The target is a regulatory protein from Enterobacterales, possibly just one domain of it.

Target sequence: MKRETQKEHNGSFAPDSKEPVINRIFKLVDRYRSRNEAAKAWGININTLQNYYKRKDLSPVPRKTLLEKIAQCEGVSLEWLQTGEGKNQK

Starting nanobody, numbered sequentially along the chain: QVQLQESGGGLVQPGGSLRLSCAASGSIAGASLVGWYRQAPGKQREPVAISSSDGEADYAEPVKGRFTISRDNAQNKVYLQMNSLKPEDTAVYYCWLDFNRRNSESWGQGTQVTVSS

Predicted structure:
């Protein structure tokens, strides 16, 4: 199947992503001055974020409710956050 | 600072099993994270398994499905059940705790695991 030529970032044919979800989360954290500021902006406990940071090399997958909160706050699609596919717009 | 002592290492054939134990000198109930790291000769120490106080456990990709971390807060022990062992699992295994405070990590002295036919 060829790649679409009209809406390429809507493509269900994107190559599979090997990047862990936690890496995309910490890319979003990098938009803030600190992990504490990101946690505050997301309305989550800083210890939750710190614990994920400390084990990020094991590619943890946060619970869906946390992912939904982050996606909502950052204006990115849940699909992009979970899989690396689709658009990370807003 | 809590002191940690590992036991249960040794020599085992490929396909075999070992259970590592880590005894803590004090309460582990307040630890945010408990875990096991390993270091093979000439390599960097790497995380193997980490469990959070909220019940999540994460594993390094090479050990998923073969290793299981658990903890017993009442006895202040952490365990690593290692099944289907492979030669690439040969390393010194270290017990680790973190209380999620500045400089609140504790490390064990390590126990050698050798997987060889």
């Amino acid at each position: 199947m060829k790649r679409e030529t009209q809406k390429e970032h809507n493509g269900s044919f994107a190559p599979d992503s090997k990047e862990p979800v936690i890496n995309r989360i910490f890319k979003l954290v990098d938009r803030y001055r600190s992990r504490n500021e990101a946690a505050k902006a997301w309305g989550i406990n800083i210890n939750t974020l710190q614990n994920y940071y400390k084990r990020k090399d094991l590619s943890p997958v946060p619970r869906k409710t946390l992912l939904e909160k982050i996606a909502q706050c950052e204006g990115v699609s849940l699909e992009w956050l979970q899989t690396g596919e689709g658009k990370n717009q807003k | 600072q809590v002191q940690l002592q590992e036991s249960g290492g040794g020599l085992v054939q490929p396909g075999g099993s070992l259970r590592l134990s880590c005894a803590a000198s004090g309460s582990i109930a307040g630890a945010s994270l408990v875990g096991w790291y390993r270091q093979a000769p000439g390599k960097q120490r790497e995380p193997v398994a980490i469990s959070s106080s909220d019940g999540e456990a994460d594993y390094a990709e090479p050990v998923k499905g073969r290793f299981t971390i658990s903890r017993d807060n009442a006895q202040n022990k952490v365990y690593l059940q290692m099944n289907s062992l492979k030669p690439e699992d040969t390393a010194v295994y270290y017990c680790w705790l973190d209380f999620n405070r500045r400089n609140s990590e504790s490390w064990g002295q390590g126990t050698q695991v050798t997987v060889s036919s």

All structures and binding effects described here are computed predictions, and none has been measured in a lab.

## D54S

Problem: What happens when D54S removes a negative charge from the binder's CDR2?

Solution: Predicted binding is reduced. D54 only grazes target R63, and serine makes no lasting contact. However, the pose shifts, and binder E56 loses its hydrogen bond to target Y52 and salt bridge with target R55, which may explain the cost. The starting design remains the incumbent.

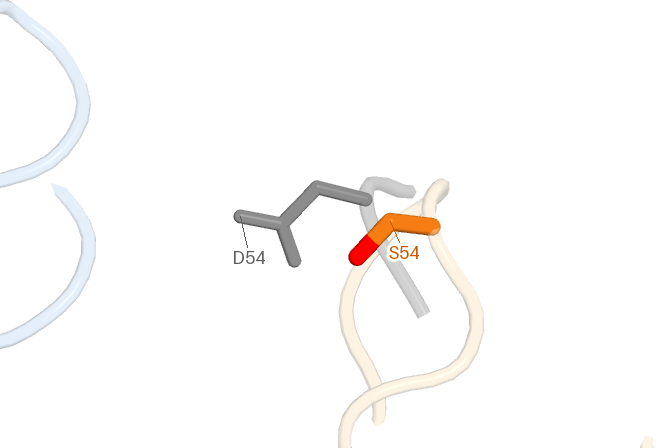
D54S, with the old side chain gray and the new one orange; target residues, blue in these close-ups, are too distant to appear. Throughout, dashed lines are the polar contacts of just the one model drawn; the description keeps to bonds found in a majority of the models.

## S32V

Problem: How does the binder take S32V in CDR1?

Solution: The change is predicted to be very harmful and is dropped. Serine lightly brushes target N51, while the valine candidate has no reliable pose. A branched, nonpolar side chain may fit poorly beside that polar residue.

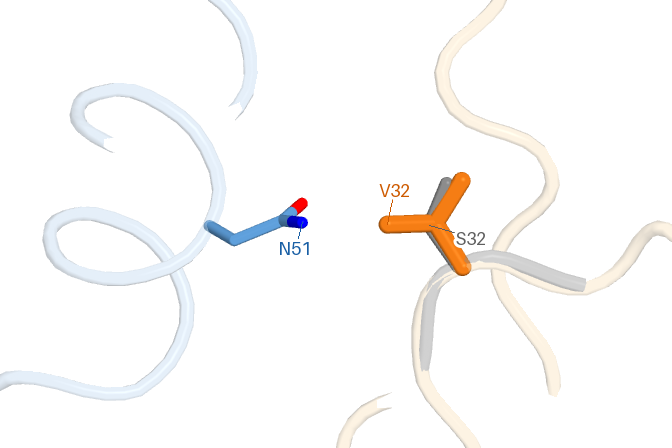
S32V near target N51.

## D98W

Problem: What does D98W, an aromatic replacing an acid in CDR3, do?

Solution: Predicted binding is essentially unchanged, so the incumbent stays. Aspartate packs against target K54 and forms a salt bridge with it. Tryptophan retains only the packing, but binder S32 gains a hydrogen bond to target N51, perhaps offsetting the loss.

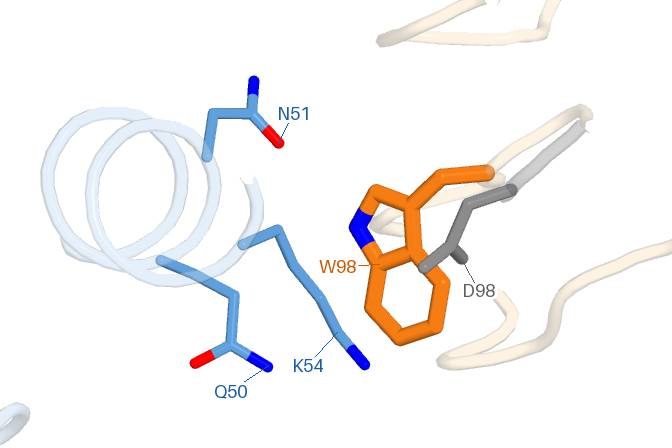
D98W with target Q50, N51 and K54.

## Y59T

Problem: Does shrinking a CDR2 side chain with Y59T matter?

Solution: It is predicted to be harmless, though no gain, and is not kept. Both residues merely skim target L58, so the ring seems to contribute little.

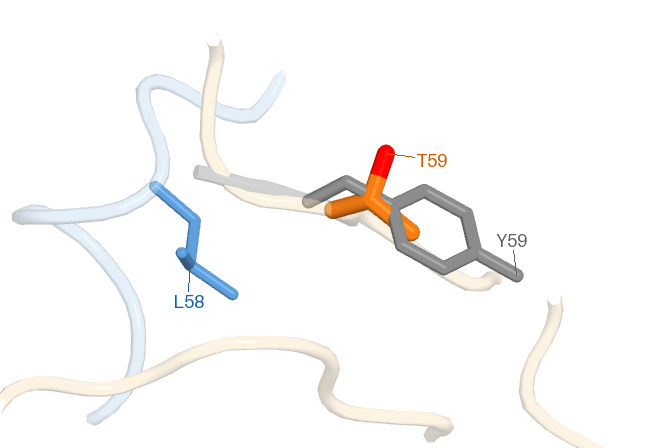
Y59T beside target L58.

## D58N

Problem: What comes of D58N, which turns a CDR2 acid into an amide?

Solution: The modelled interface improves, making this the incumbent. Asparagine replaces the salt bridge to target R55 with a hydrogen bond and still rests against target L58 and P60. A neutral group may suit those nonpolar neighbours better. Binder L33 also gains packing against R55, although binder E56 loses its hydrogen bond to target Y52 and salt bridge with target R63.

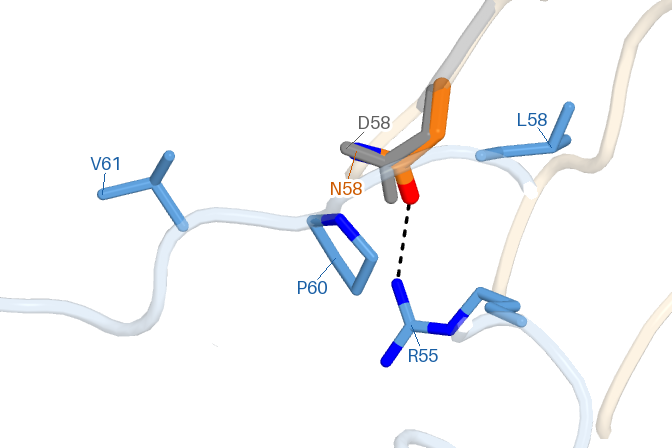
D58N among target R55, L58, P60 and V61.

## A29S

Problem: What is the effect of adding a hydroxyl to CDR1 with A29S?

Solution: The prediction hardly moves, and the incumbent stands. Neither alanine nor serine holds a contact with the target.

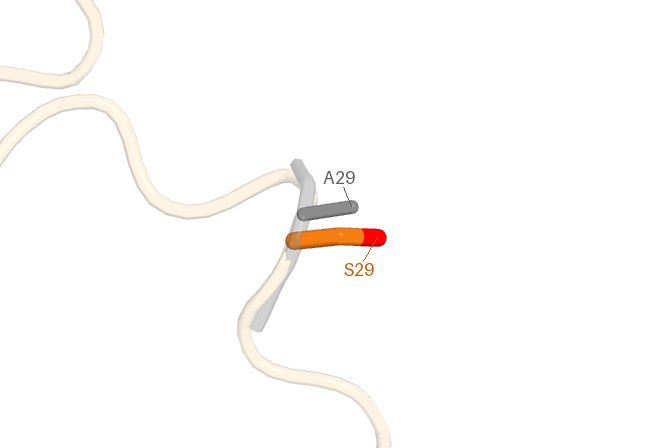
A29S, with no target residue near enough to draw.

## A29S, S32G, S52D and D98W

Problem: How do A29S and S32G in CDR1, S52D in CDR2 and D98W in CDR3 fare together?

Solution: They are predicted to boost binding, and all four enter the incumbent. Where binder S52 only brushed target R55, D52 packs against it and forms a salt bridge. W98 again keeps the packing on target K54 without the charge pairing. G32 grazes target N51 as serine did, S29 stays out of contact, and binder N100 loses its hydrogen bond to target N47.

A29S and D98W each made little difference alone, so the new salt bridge is a plausible contributor. Still, no candidate separates S52D from S32G or from the combination.

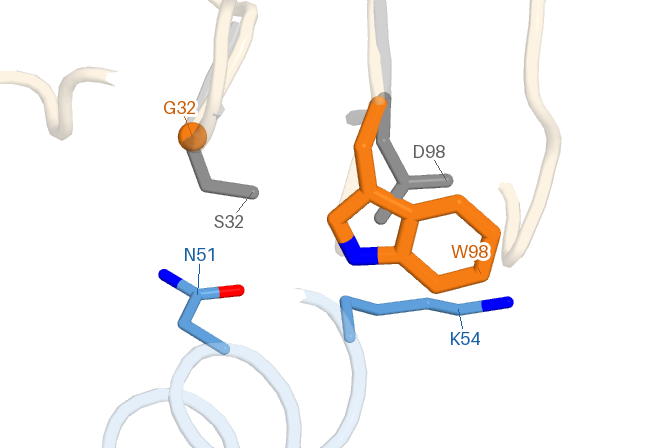
D98W and S32G with target N51 and K54.

## E56D

Problem: What if E56D shortens a CDR2 acid?

Solution: Predicted binding stays about level, and glutamate is retained. In the incumbent, E56 only skims target Y52, R55 and V61. Aspartate makes a salt bridge and a backbone hydrogen bond with R55, so the contacts alone do not explain the tie.

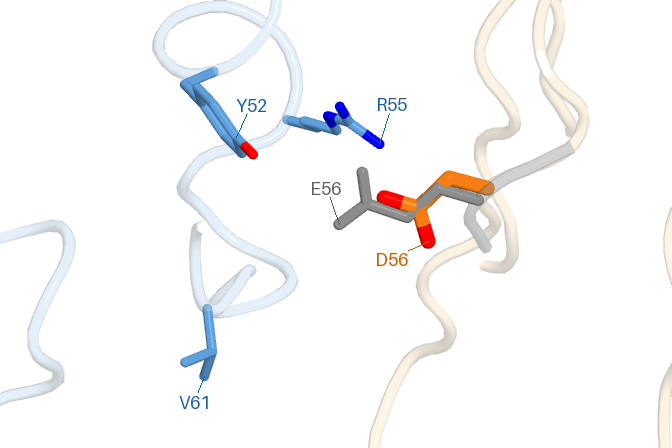
E56D with target Y52, R55 and V61.

## N100K

Problem: How does a positive charge in CDR3, from N100K, play out?

Solution: The candidate comes out far behind in the prediction and is discarded. Asparagine lies against target N47 and hydrogen-bonds to target N51. Lysine keeps the packing but loses the bond, and new packing between binder W98 and N51 does not compensate. A short amide probably matches these asparagines better, and lysine may also be repelled by nearby target K54.

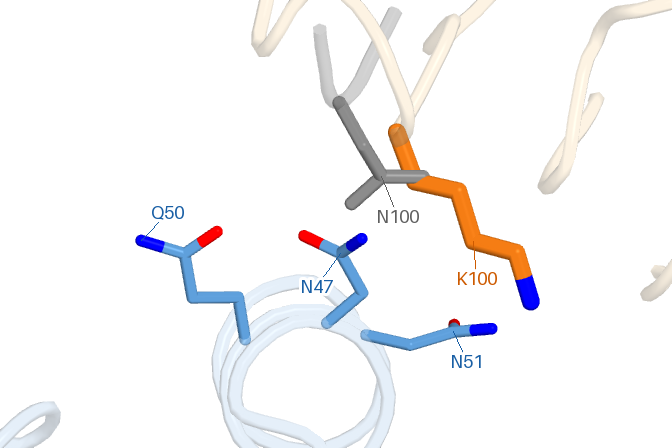
N100K with target N47, Q50 and N51.

## E105D

Problem: Does trimming a CDR3 acid with E105D make a difference?

Solution: The change is predicted to be neutral and is left out. Neither side chain engages the target steadily.

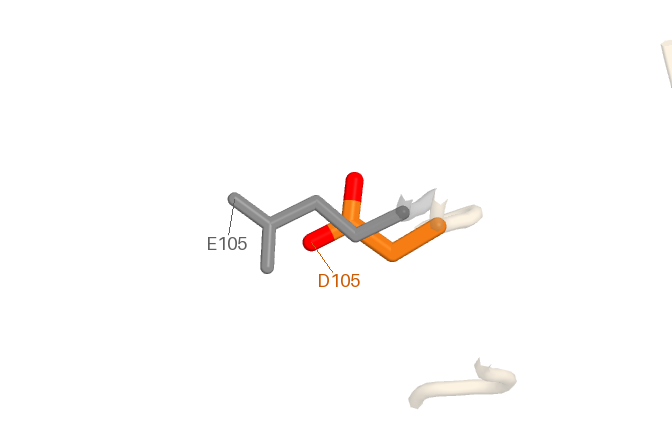
E105D, with no target residue in drawing range.

## A57R

Problem: What follows from placing a long, basic side chain in CDR2 with A57R?

Solution: It is predicted to be helpful and joins the incumbent. Like alanine, arginine makes no persistent target contact. Yet binder E56 regains its hydrogen bond to target Y52, and binder W98 forms one with target N51. The benefit appears indirect, perhaps through how the loop sits.

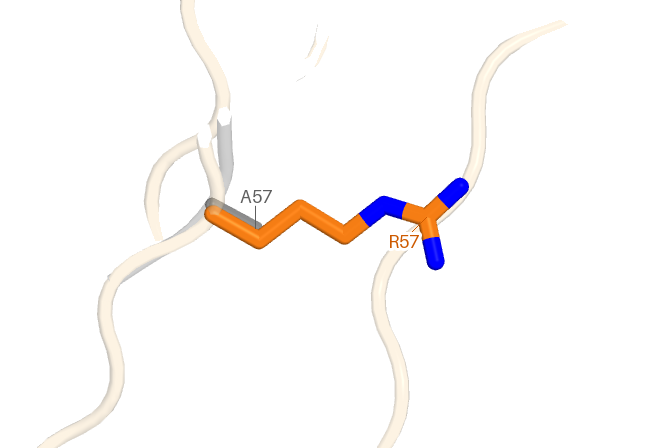
A57R, with no target residue close enough to show.

## I50Q, E56W, N58M and W98D

Problem: What do I50Q, E56W and N58M in CDR2 do alongside W98D in CDR3?

Solution: The modelled interface deteriorates sharply, and the incumbent holds. No dependable pose emerges. In the incumbent, I50 packs against target R55 and L58, E56 bonds with target Y52 and R55, N58 with R55, and W98 with target N51. Disturbing so much at once may be the problem, but no single change can be blamed.

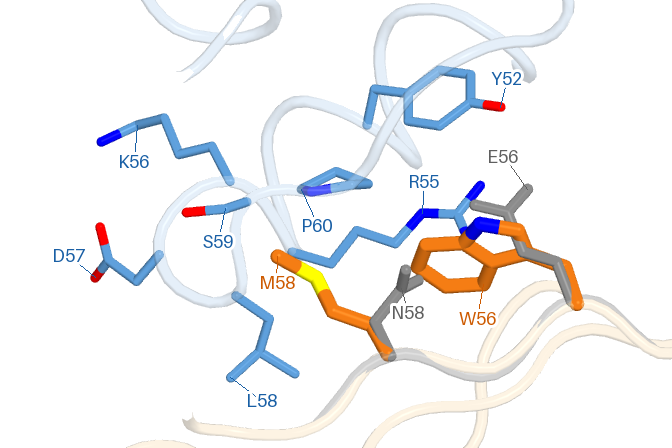
E56W and N58M with target Y52, R55, K56, D57, L58, S59 and P60.

## L33Y, N58D, N100D and N103D

Problem: How does L33Y in CDR1 combine with N58D in CDR2 and N100D and N103D in CDR3?

Solution: The set is predicted to diminish binding greatly and is rejected. The candidate cannot be placed with confidence. Tyrosine may crowd the space L33 fills against target N51, K54 and R55. The acids replace amides that hydrogen-bond to target R55 (N58) and N51 (N100) or graze target Q50 (N103). Individual effects are unresolved, but extra negative charge evidently guarantees nothing against this basic patch.

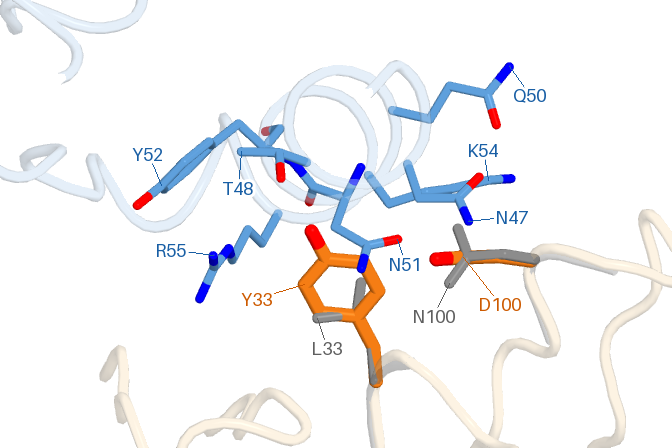
L33Y and N100D with target N47, T48, Q50, N51, Y52, K54 and R55.

## D52W

Problem: What happens when D52W puts a large ring in CDR2?

Solution: Predicted binding drops steeply, so aspartate stays. D52 packs against target R55 and pairs with its charge, whereas the tryptophan candidate finds no convincing pose. Serine allowed one earlier, suggesting that bulk matters as well as lost charge.

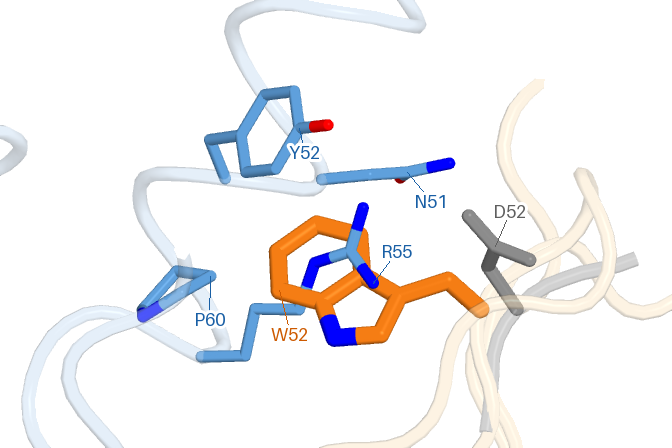
D52W with target N51, Y52, R55 and P60.

## L33I

Problem: What does moving a side-chain branch in CDR1 with L33I do?

Solution: The prediction puts this candidate far behind the incumbent, which stays. Leucine nestles against target N51, K54 and R55; with isoleucine, the pose is uncertain. Since the two are equal in size and similarly hydrophobic, shape is the likely issue.

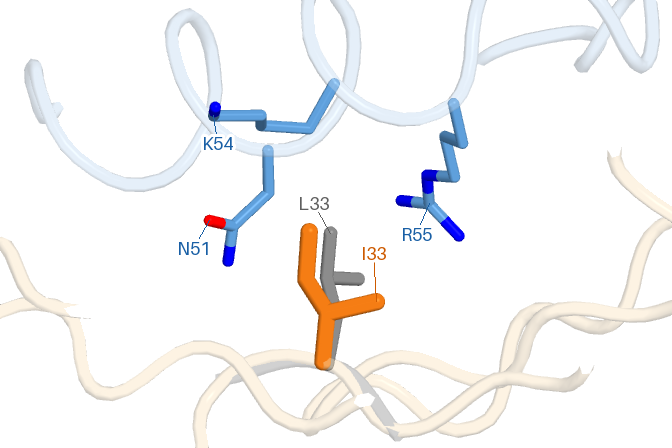
L33I with target N51, K54 and R55.

## I50Y, N58F, N103S and E105W

Problem: What results from I50Y and N58F in CDR2 with N103S and E105W in CDR3?

Solution: The combination is predicted to be very harmful and is set aside. No trustworthy pose is found. Rings may overfill the region where I50 and N58 meet target R55 and L58, and phenylalanine cannot supply asparagine's side-chain hydrogen bond. Binder N103 and E105 only brush target Q50 and K54, respectively. None of these changes is tested alone.

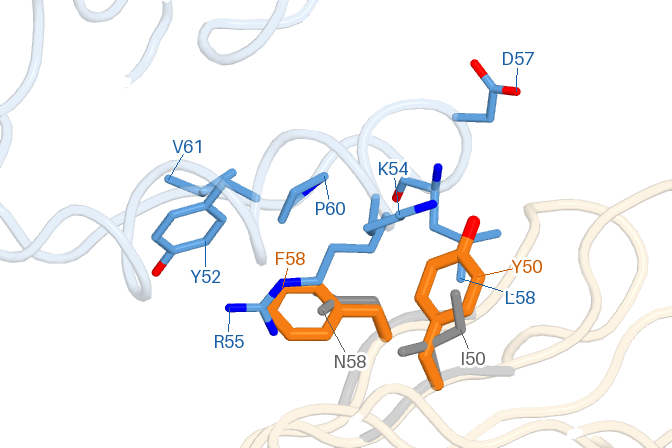
N58F and I50Y with target Y52, K54, R55, D57, L58, P60 and V61.

## What this target wants

The best design carries A29S, S32G, S52D, A57R, D58N and D98W. It comes out far ahead of the start in the prediction, with a confidently modelled interface.

Final sequence: QVQLQESGGGLVQPGGSLRLSCAASGSISGAGLVGWYRQAPGKQREPVAISDSDGERNYAEPVKGRFTISRDNAQNKVYLQMNSLKPEDTAVYYCWLWFNRRNSESWGQGTQVTVSS

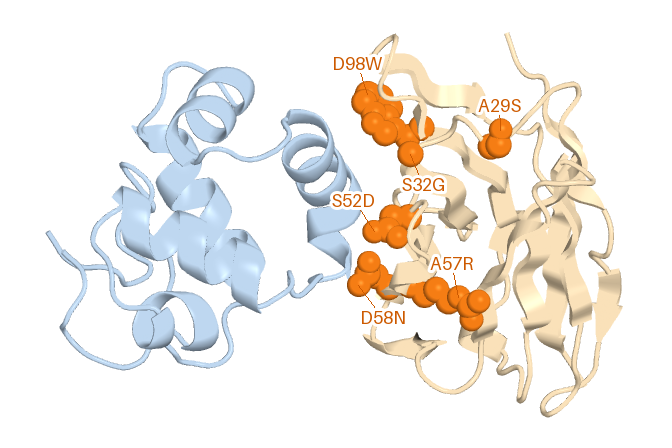
The final complex, with the target pale blue, the binder pale orange and side chains that differ from the start as orange spheres.

The predictions favor surrounding target R55 with complementary binder side chains: acids at 52 and 56, a neutral amide at 58, and nonpolar packing from L33 and I50. Binder P47, I50 and N58 cover target L58, with N58 also reaching target P60.

Along the target's helical N47, N51 and K54, the favored binder has leucine at 33 and asparagine at 100. Binder W96 and W98 lie against K54, and W98 also hydrogen-bonds to N51, although aspartate at 98 does about as well in the starting design. Away from the main contacts, the predictions favor a small residue at binder position 32, aspartate at 54 and arginine at 57, while the substitutions tried alone at 29, 59 and 105 matter little.

The predictions argue against branching close to the backbone at binder positions 32 and 33, a bulky ring at 52, lysine at 100, and replacing several established contact residues at once.